Q: The target is a transcriptional regulator from Burkholderiales, or possibly one domain of it: MKLHTYLSQERGRAAMLARALRVKPPTISEWRRGVKRVPITQCLPIERATGGEVTRADLRDDWRTVWPDYKQKPSKRK

The starting binder is a nanobody, numbered sequentially rather than by an antibody scheme: QVQLQESGGGLVQPGGSLRLSCAASGRTLRIAGASWFRQAPGKEREFVAVAVWSINMTFYADSVQGRFTVSRDDAKNTVYLQMNSLKPEDTAVYYCAIDFERGGSYEADYWGQGTQVTVSS

Where does it sit?

A: Every structure and outcome here is a computed prediction, not a measurement. The site centres on the target's Pro39 and the helical stretch from Ile40 to Arg48. The binder's CDR2 lies along that helix, its CDR3 covers the Pro39 end, and its framework meets the target's Ile40 and Thr65 through Asp69.

Q: What does the first round's change, G33A, do to binding?

A: It is predicted to impair binding. Gly33 in CDR1 only grazes the target's Thr41, whereas alanine rests against it. However, the binder's Val52 loses contact with Thr41, its Asp99 loses a hydrogen bond to that residue's backbone, and its Ala108 leaves the target's Pro39. The added methyl may crowd out more useful contacts.

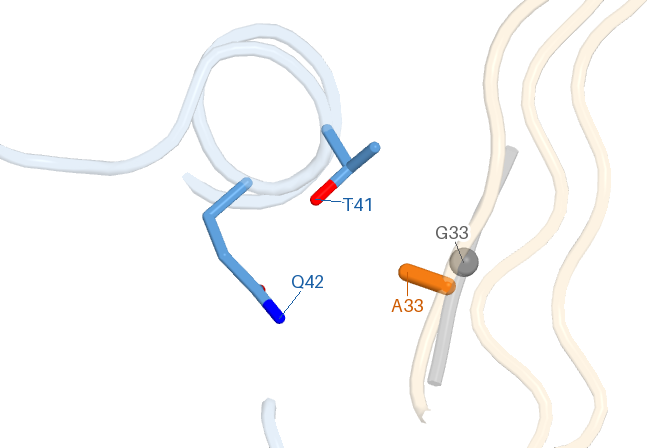
G33A beside the target's Thr41 and Gln42, with the old side chain gray, the new one orange and target residues blue. These views use one predicted model apiece and draw its polar contacts as dashes; only those that persist from model to model count as bonds in the text.

Q: Is it true that G104A would leave binding unaffected?

A: Yes, predicted binding is essentially unaffected. Whether glycine or alanine, this CDR3 residue only brushes the target's Thr27, so the methyl seems to have little to rest on. The starting design stays.

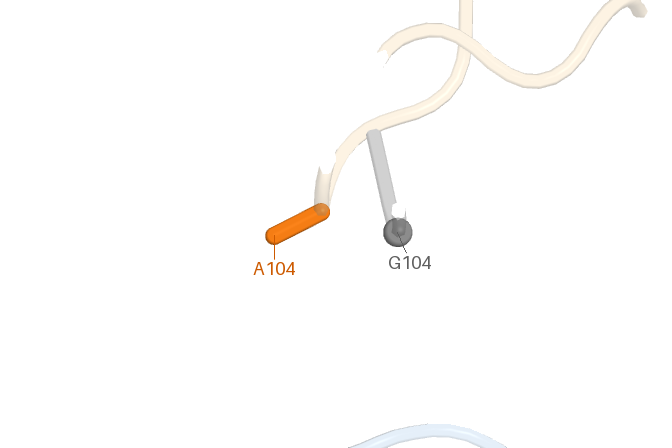
G104A, with no target residue close enough to be drawn.

Q: I only have budget for variants that improve binding. Does A34K qualify?

A: It doesn't; modelled binding goes down. Like Ala34 in CDR1, lysine scarcely reaches the target's Thr41, and it finds no charged partner on the target. Contacts shift elsewhere: some form, but the binder's Phe37 leaves the target's Trp67, and the binder's Arg45 loses its hydrogen bond to the backbone of the target's Thr65. The long side chain may disturb how the nanobody sits.

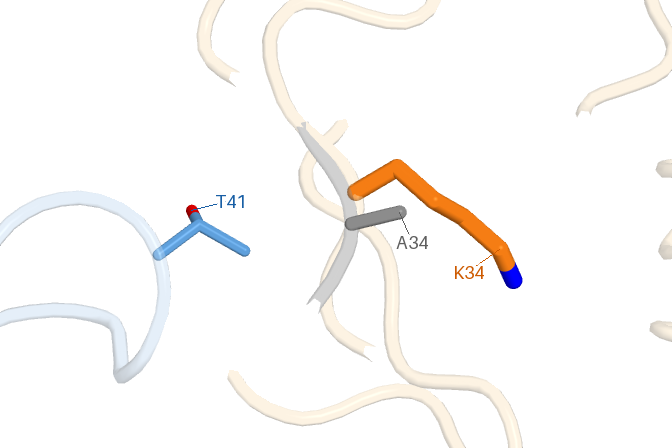
A34K beside the target's Thr41.

Q: Explain what S35D does.

A: It severely impairs predicted binding. Ser35 in CDR1 lies just within reach of the target's Ile40 and Thr41. With aspartate, the binder cannot be placed reliably, so there are no new contacts to read. One possibility is the cost of burying a charge beside the nonpolar Ile40.

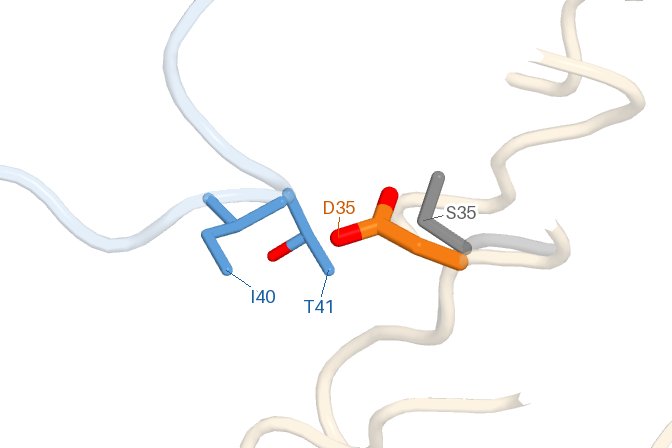
S35D laid onto the earlier design's pose, with the target's Ile40 and Thr41.

Q: Would F59M together with D109I leave binding unaffected?

A: No, binding is expected to drop. Asp109 in CDR3 forms salt bridges with the target's Arg37 and Arg60 and a hydrogen bond to its Ile40 backbone; isoleucine keeps no lasting contact. In CDR2, Met59 retains Phe59's contact with the target's Leu44 but not with Arg48. Losing the aspartate looks the likelier cause, though this round cannot separate the changes.

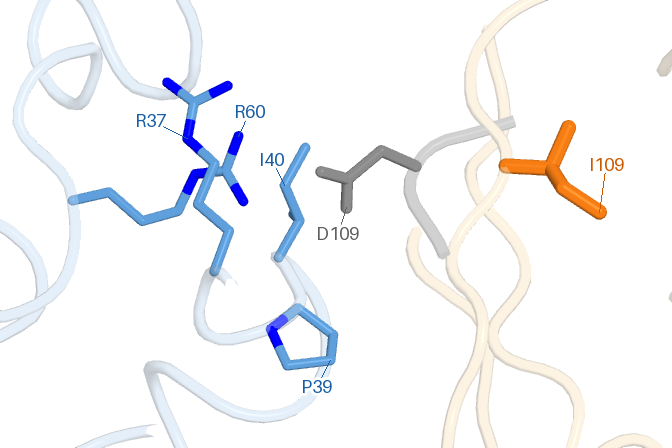
D109I with the target's Arg37, Pro39, Ile40 and Arg60.

Q: Does F59Y earn a place in my budget?

A: It does; predicted binding goes up, making this the best design so far. The binder's Tyr59 lies against the target's Leu44 and Arg48, just as phenylalanine does, so the contacts don't explain the gain. A hydroxyl might simply suit a spot next to a charged residue.

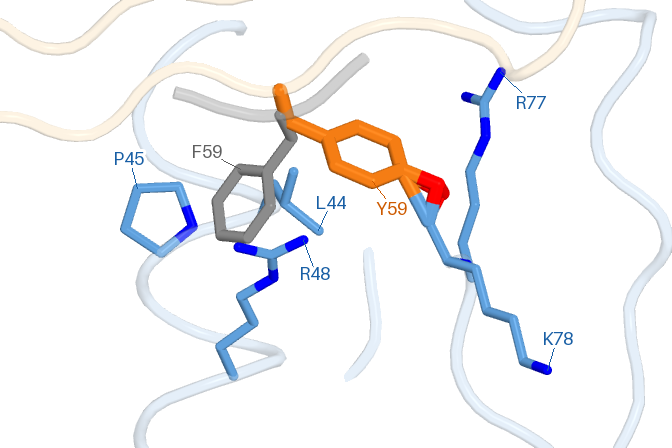
F59Y with the target's Leu44, Pro45, Arg48, Arg77 and Lys78.

Q: On that design, what does M57H do?

A: It impairs computed binding. Met57 in CDR2 now spans the target's Leu44 and Pro45, while histidine holds only Pro45. A shorter, more polar side chain probably covers this nonpolar face of the helix less well.

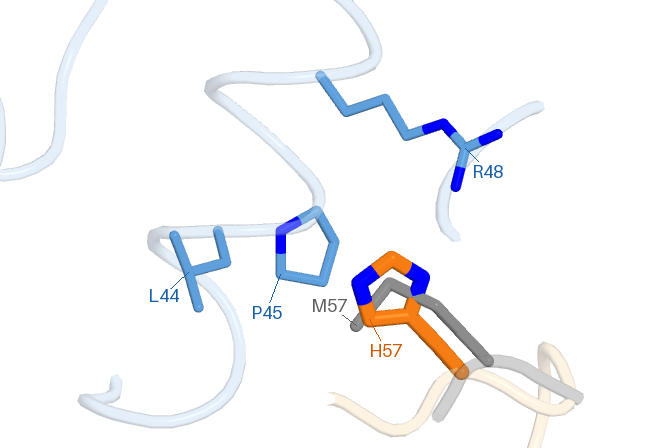
M57H with the target's Leu44, Pro45 and Arg48.

Q: Is it true that S105Y would make no difference?

A: No, predicted binding drops. Ser105 in CDR3 makes only glancing contact with the target's Lys36. Tyrosine settles against the target's Pro26 instead, while the framework's Arg45 comes away from the target's Pro68. Accommodating the ring may shift the binder at a cost the new contact cannot repay.

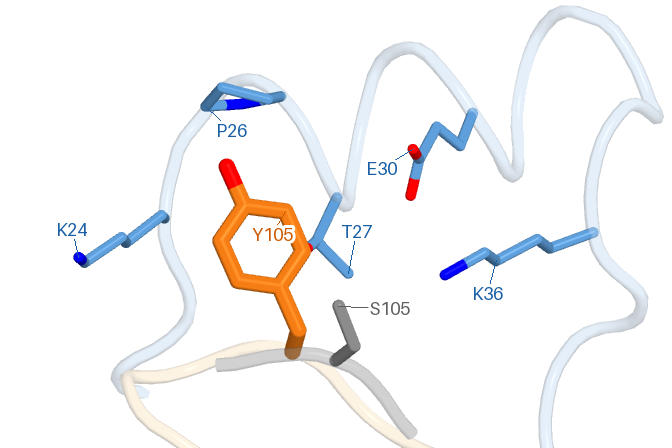
S105Y with the target's Lys24, Pro26, Thr27, Glu30 and Lys36.

Q: Does S105E qualify as an improvement?

A: It doesn't; modelled binding is flat, and serine stays. The binder's Glu105 turns the faint contact with the target's Lys36 into a salt bridge, and its Arg45 gains a hydrogen bond to the backbone of the target's Val66. Pairing flexible, well-hydrated side chains often costs about as much as it returns, which may apply here.

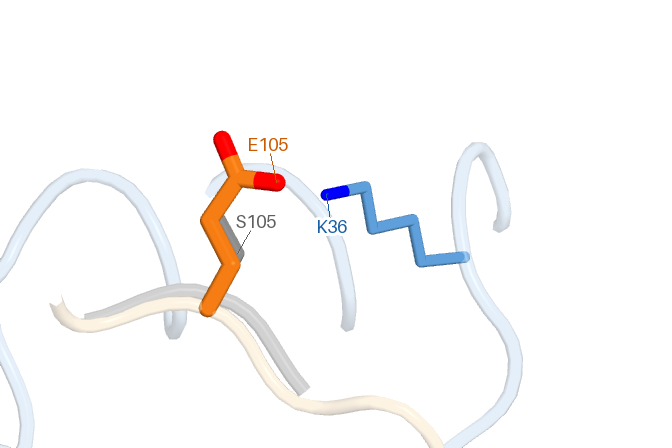
S105E beside the target's Lys36.

Q: Explain what Y106F does to binding.

A: It enhances predicted binding and joins F59Y in the best design so far. Going into this round, Tyr106 in CDR3 nestles among the target's Val23, Thr27, Trp31 and Pro39 and hydrogen-bonds to Gln42. Phenylalanine keeps those neighbours and simply leans on Gln42. The binder's Asp99 gains a hydrogen bond to the target's Ile40 backbone, and the backbone of the binder's Gly103 gains one to the target's Lys24. Without its hydroxyl, the ring may seat better in this largely nonpolar pocket.

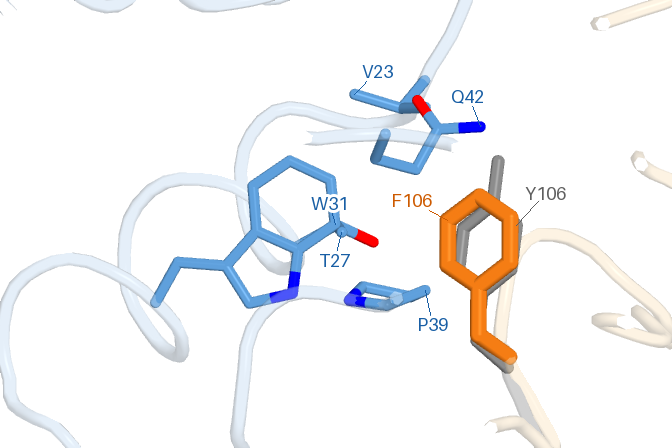
Y106F among the target's Val23, Thr27, Trp31, Pro39 and Gln42.

Q: Would V52I leave binding as it is?

A: No, binding is predicted to drop sharply. Isoleucine at this CDR2 position touches the target's Thr41 and Pro45 as valine does, but the binder's Asp99 loses its hydrogen bond to the target's Ile40 backbone. The extra carbon may wedge a tight fit apart, although the contacts hardly account for so large a loss.

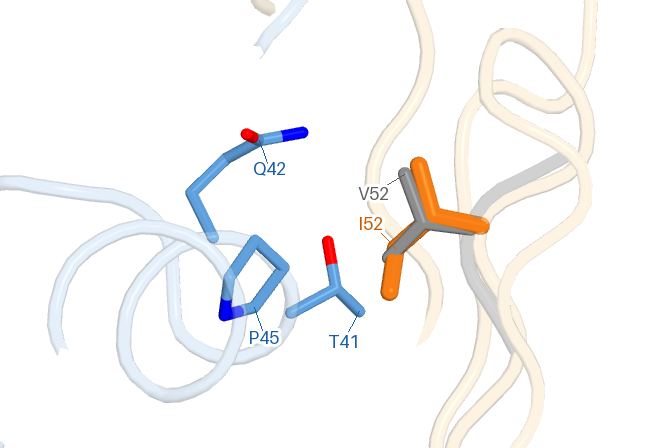
V52I with the target's Thr41, Gln42 and Pro45.

Q: Is D109F worth spending on?

A: It isn't; computed binding falls steeply. Phenylalanine makes no stable contact, giving up Asp109's salt bridges to the target's Arg37 and Arg60 and its hold on Ile40. The binder's Arg45, Asp99 and Ala108 lose contacts too. With position 109 changed alone, this supports the inference that the target's arginines favor a compact, negatively charged partner.

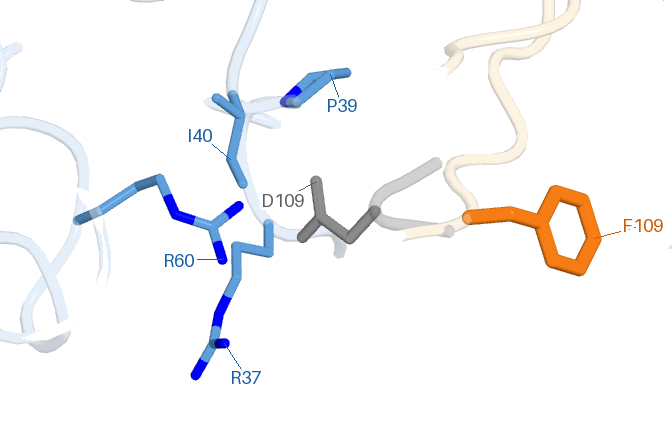
D109F with the target's Arg37, Pro39, Ile40 and Arg60.

Q: What does Y59I do?

A: It leaves predicted binding about unchanged, so tyrosine stays. The binder's Tyr59 at this stage touches only the target's Leu44, while isoleucine also reaches Arg48. The binder's Phe47 and Val50 gain contact with Leu44, but its Val52, Met57 and Gly103 give up contacts. These shifts may cancel out, and a ring does not appear essential here.

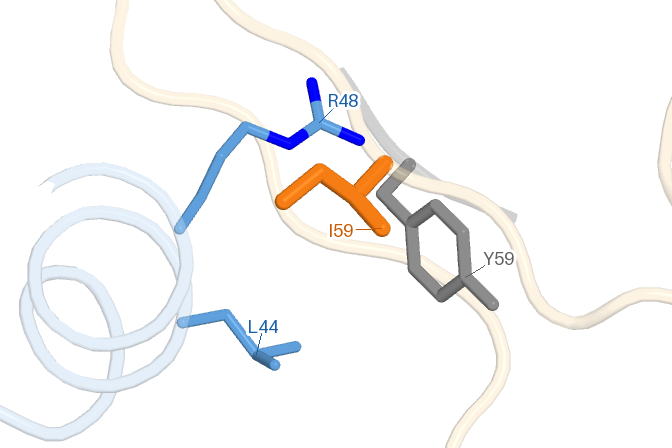
Y59I with the target's Leu44 and Arg48.

Q: Is it true that S35Y plus F106H would leave binding unaffected?

A: No, modelled binding drops. Unlike serine, the binder's Tyr35 presses against the target's Ile40, Thr41 and Trp67 and hydrogen-bonds to Trp67, but the binder's Phe37, Phe47 and Val50 lose contacts in that area. The binder's His106 keeps the target's Trp31, Pro39 and Gln42 while letting go of Val23 and Thr27. Crowding at 35, a more polar ring at 106, or both could be responsible.

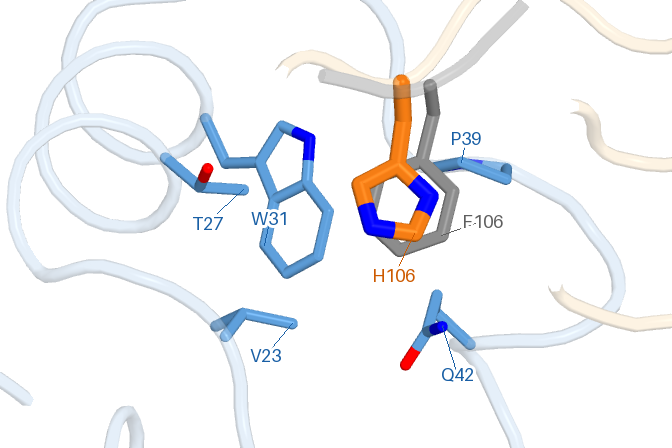
F106H among the target's Val23, Thr27, Trp31, Pro39 and Gln42.

Q: Does F106V qualify for the budget?

A: It doesn't; predicted binding goes far down. Of the pocket around the binder's Phe106, valine reaches only the target's Pro39. The binder's Asp99 also loses its bond to the target's Ile40 backbone, and the framework's Trp111 leaves the target's Val66. Being nonpolar is apparently not enough without the ring's reach.

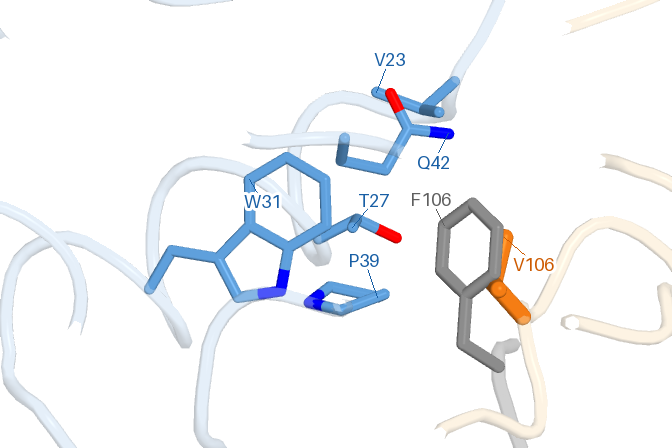
F106V among the target's Val23, Thr27, Trp31, Pro39 and Gln42.

Q: Explain what V52Y and I55Y do together.

A: They greatly impair expected binding. In CDR2, Val52 sits against the target's Thr41 and Pro45, and Ile55 against the target's Leu21, Arg22 and Pro45. With both tyrosines, no trustworthy arrangement of the complex emerges. Excess bulk at 52 would fit the V52I result, but neither change can be blamed alone.

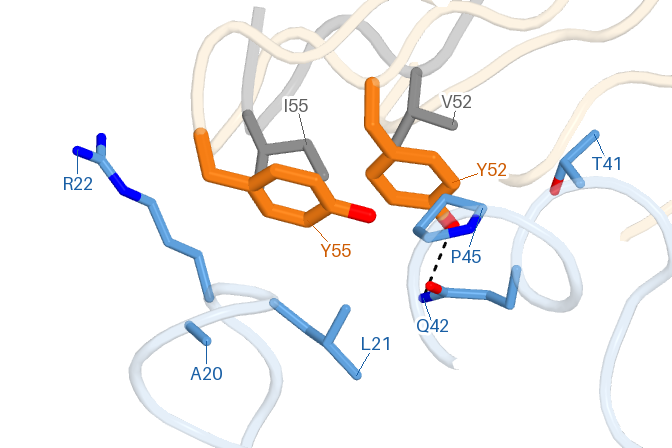
V52Y and I55Y with the target's Ala20, Leu21, Arg22, Thr41, Gln42 and Pro45.

Q: Would M57F with E101L leave binding unaffected?

A: No, binding is predicted to rise, and this becomes the best design so far. The binder's Phe57 keeps methionine's contacts with the target's Leu44 and Pro45 and adds Arg48, though the binder's Val52 leaves Pro45 and its Gly103 loses the bond to the target's Lys24. Position 101 in CDR3 has no persistent target contact before or after. Broader coverage of the helix is a plausible reason, but an indirect effect of E101L cannot be excluded.

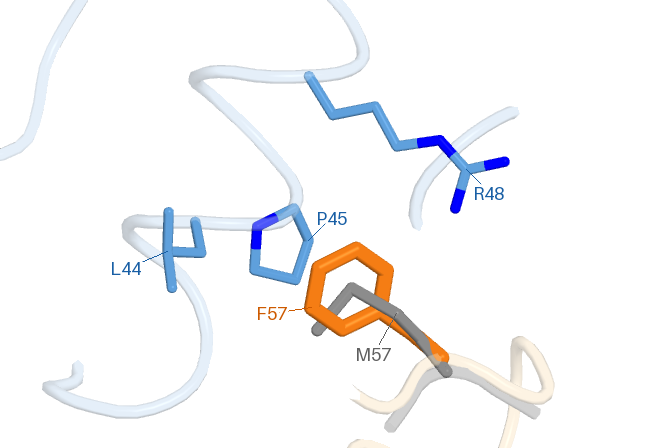
M57F with the target's Leu44, Pro45 and Arg48.

Q: Which design comes out best overall?

A: The one carrying M57F, F59Y, E101L and Y106F, which has a confidently modelled interface and is predicted to bind far better than the start: QVQLQESGGGLVQPGGSLRLSCAASGRTLRIAGASWFRQAPGKEREFVAVAVWSINFTYYADSVQGRFTVSRDDAKNTVYLQMNSLKPEDTAVYYCAIDFLRGGSFEADYWGQGTQVTVSS

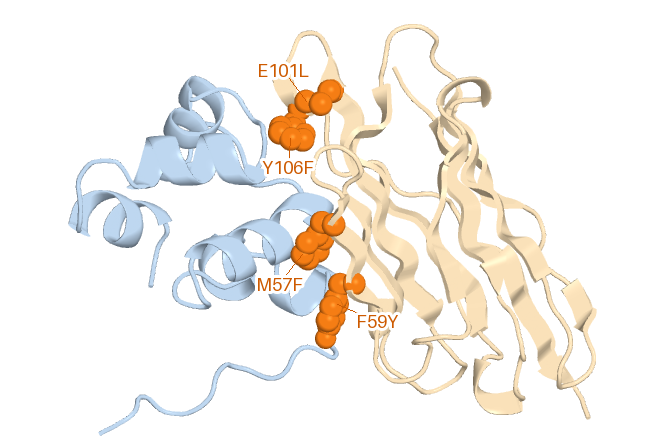
The whole final complex, with the target pale blue, the binder pale orange and the side chains that differ from the start as orange spheres.

Q: What does this target want from a binder?

A: In CDR3, the predictions favor aspartate at 109, facing the target's Arg37 and Arg60, and a nonpolar ring at 106, filling the pocket by the target's Val23, Trp31 and Pro39. In CDR2, they favor a large nonpolar side chain at 57 and tyrosine or isoleucine at 59, along the target's Leu44, with a small valine at 52.

The binder's Asp99 hydrogen-bonds to the target's Ile40 and Thr41, and the framework's Phe37, Arg45, Phe47 and Trp111 cover the target's Ile40 and Thr65 through Asp69, though no round tests those binder positions directly.

The predictions argue against added bulk or charge close to the target's Thr41, at binder positions 33 to 35 and 52, and against a hydrophobic residue at 109 or a small one at 106. A new contact, even a salt bridge from position 105, does not by itself bring a predicted gain.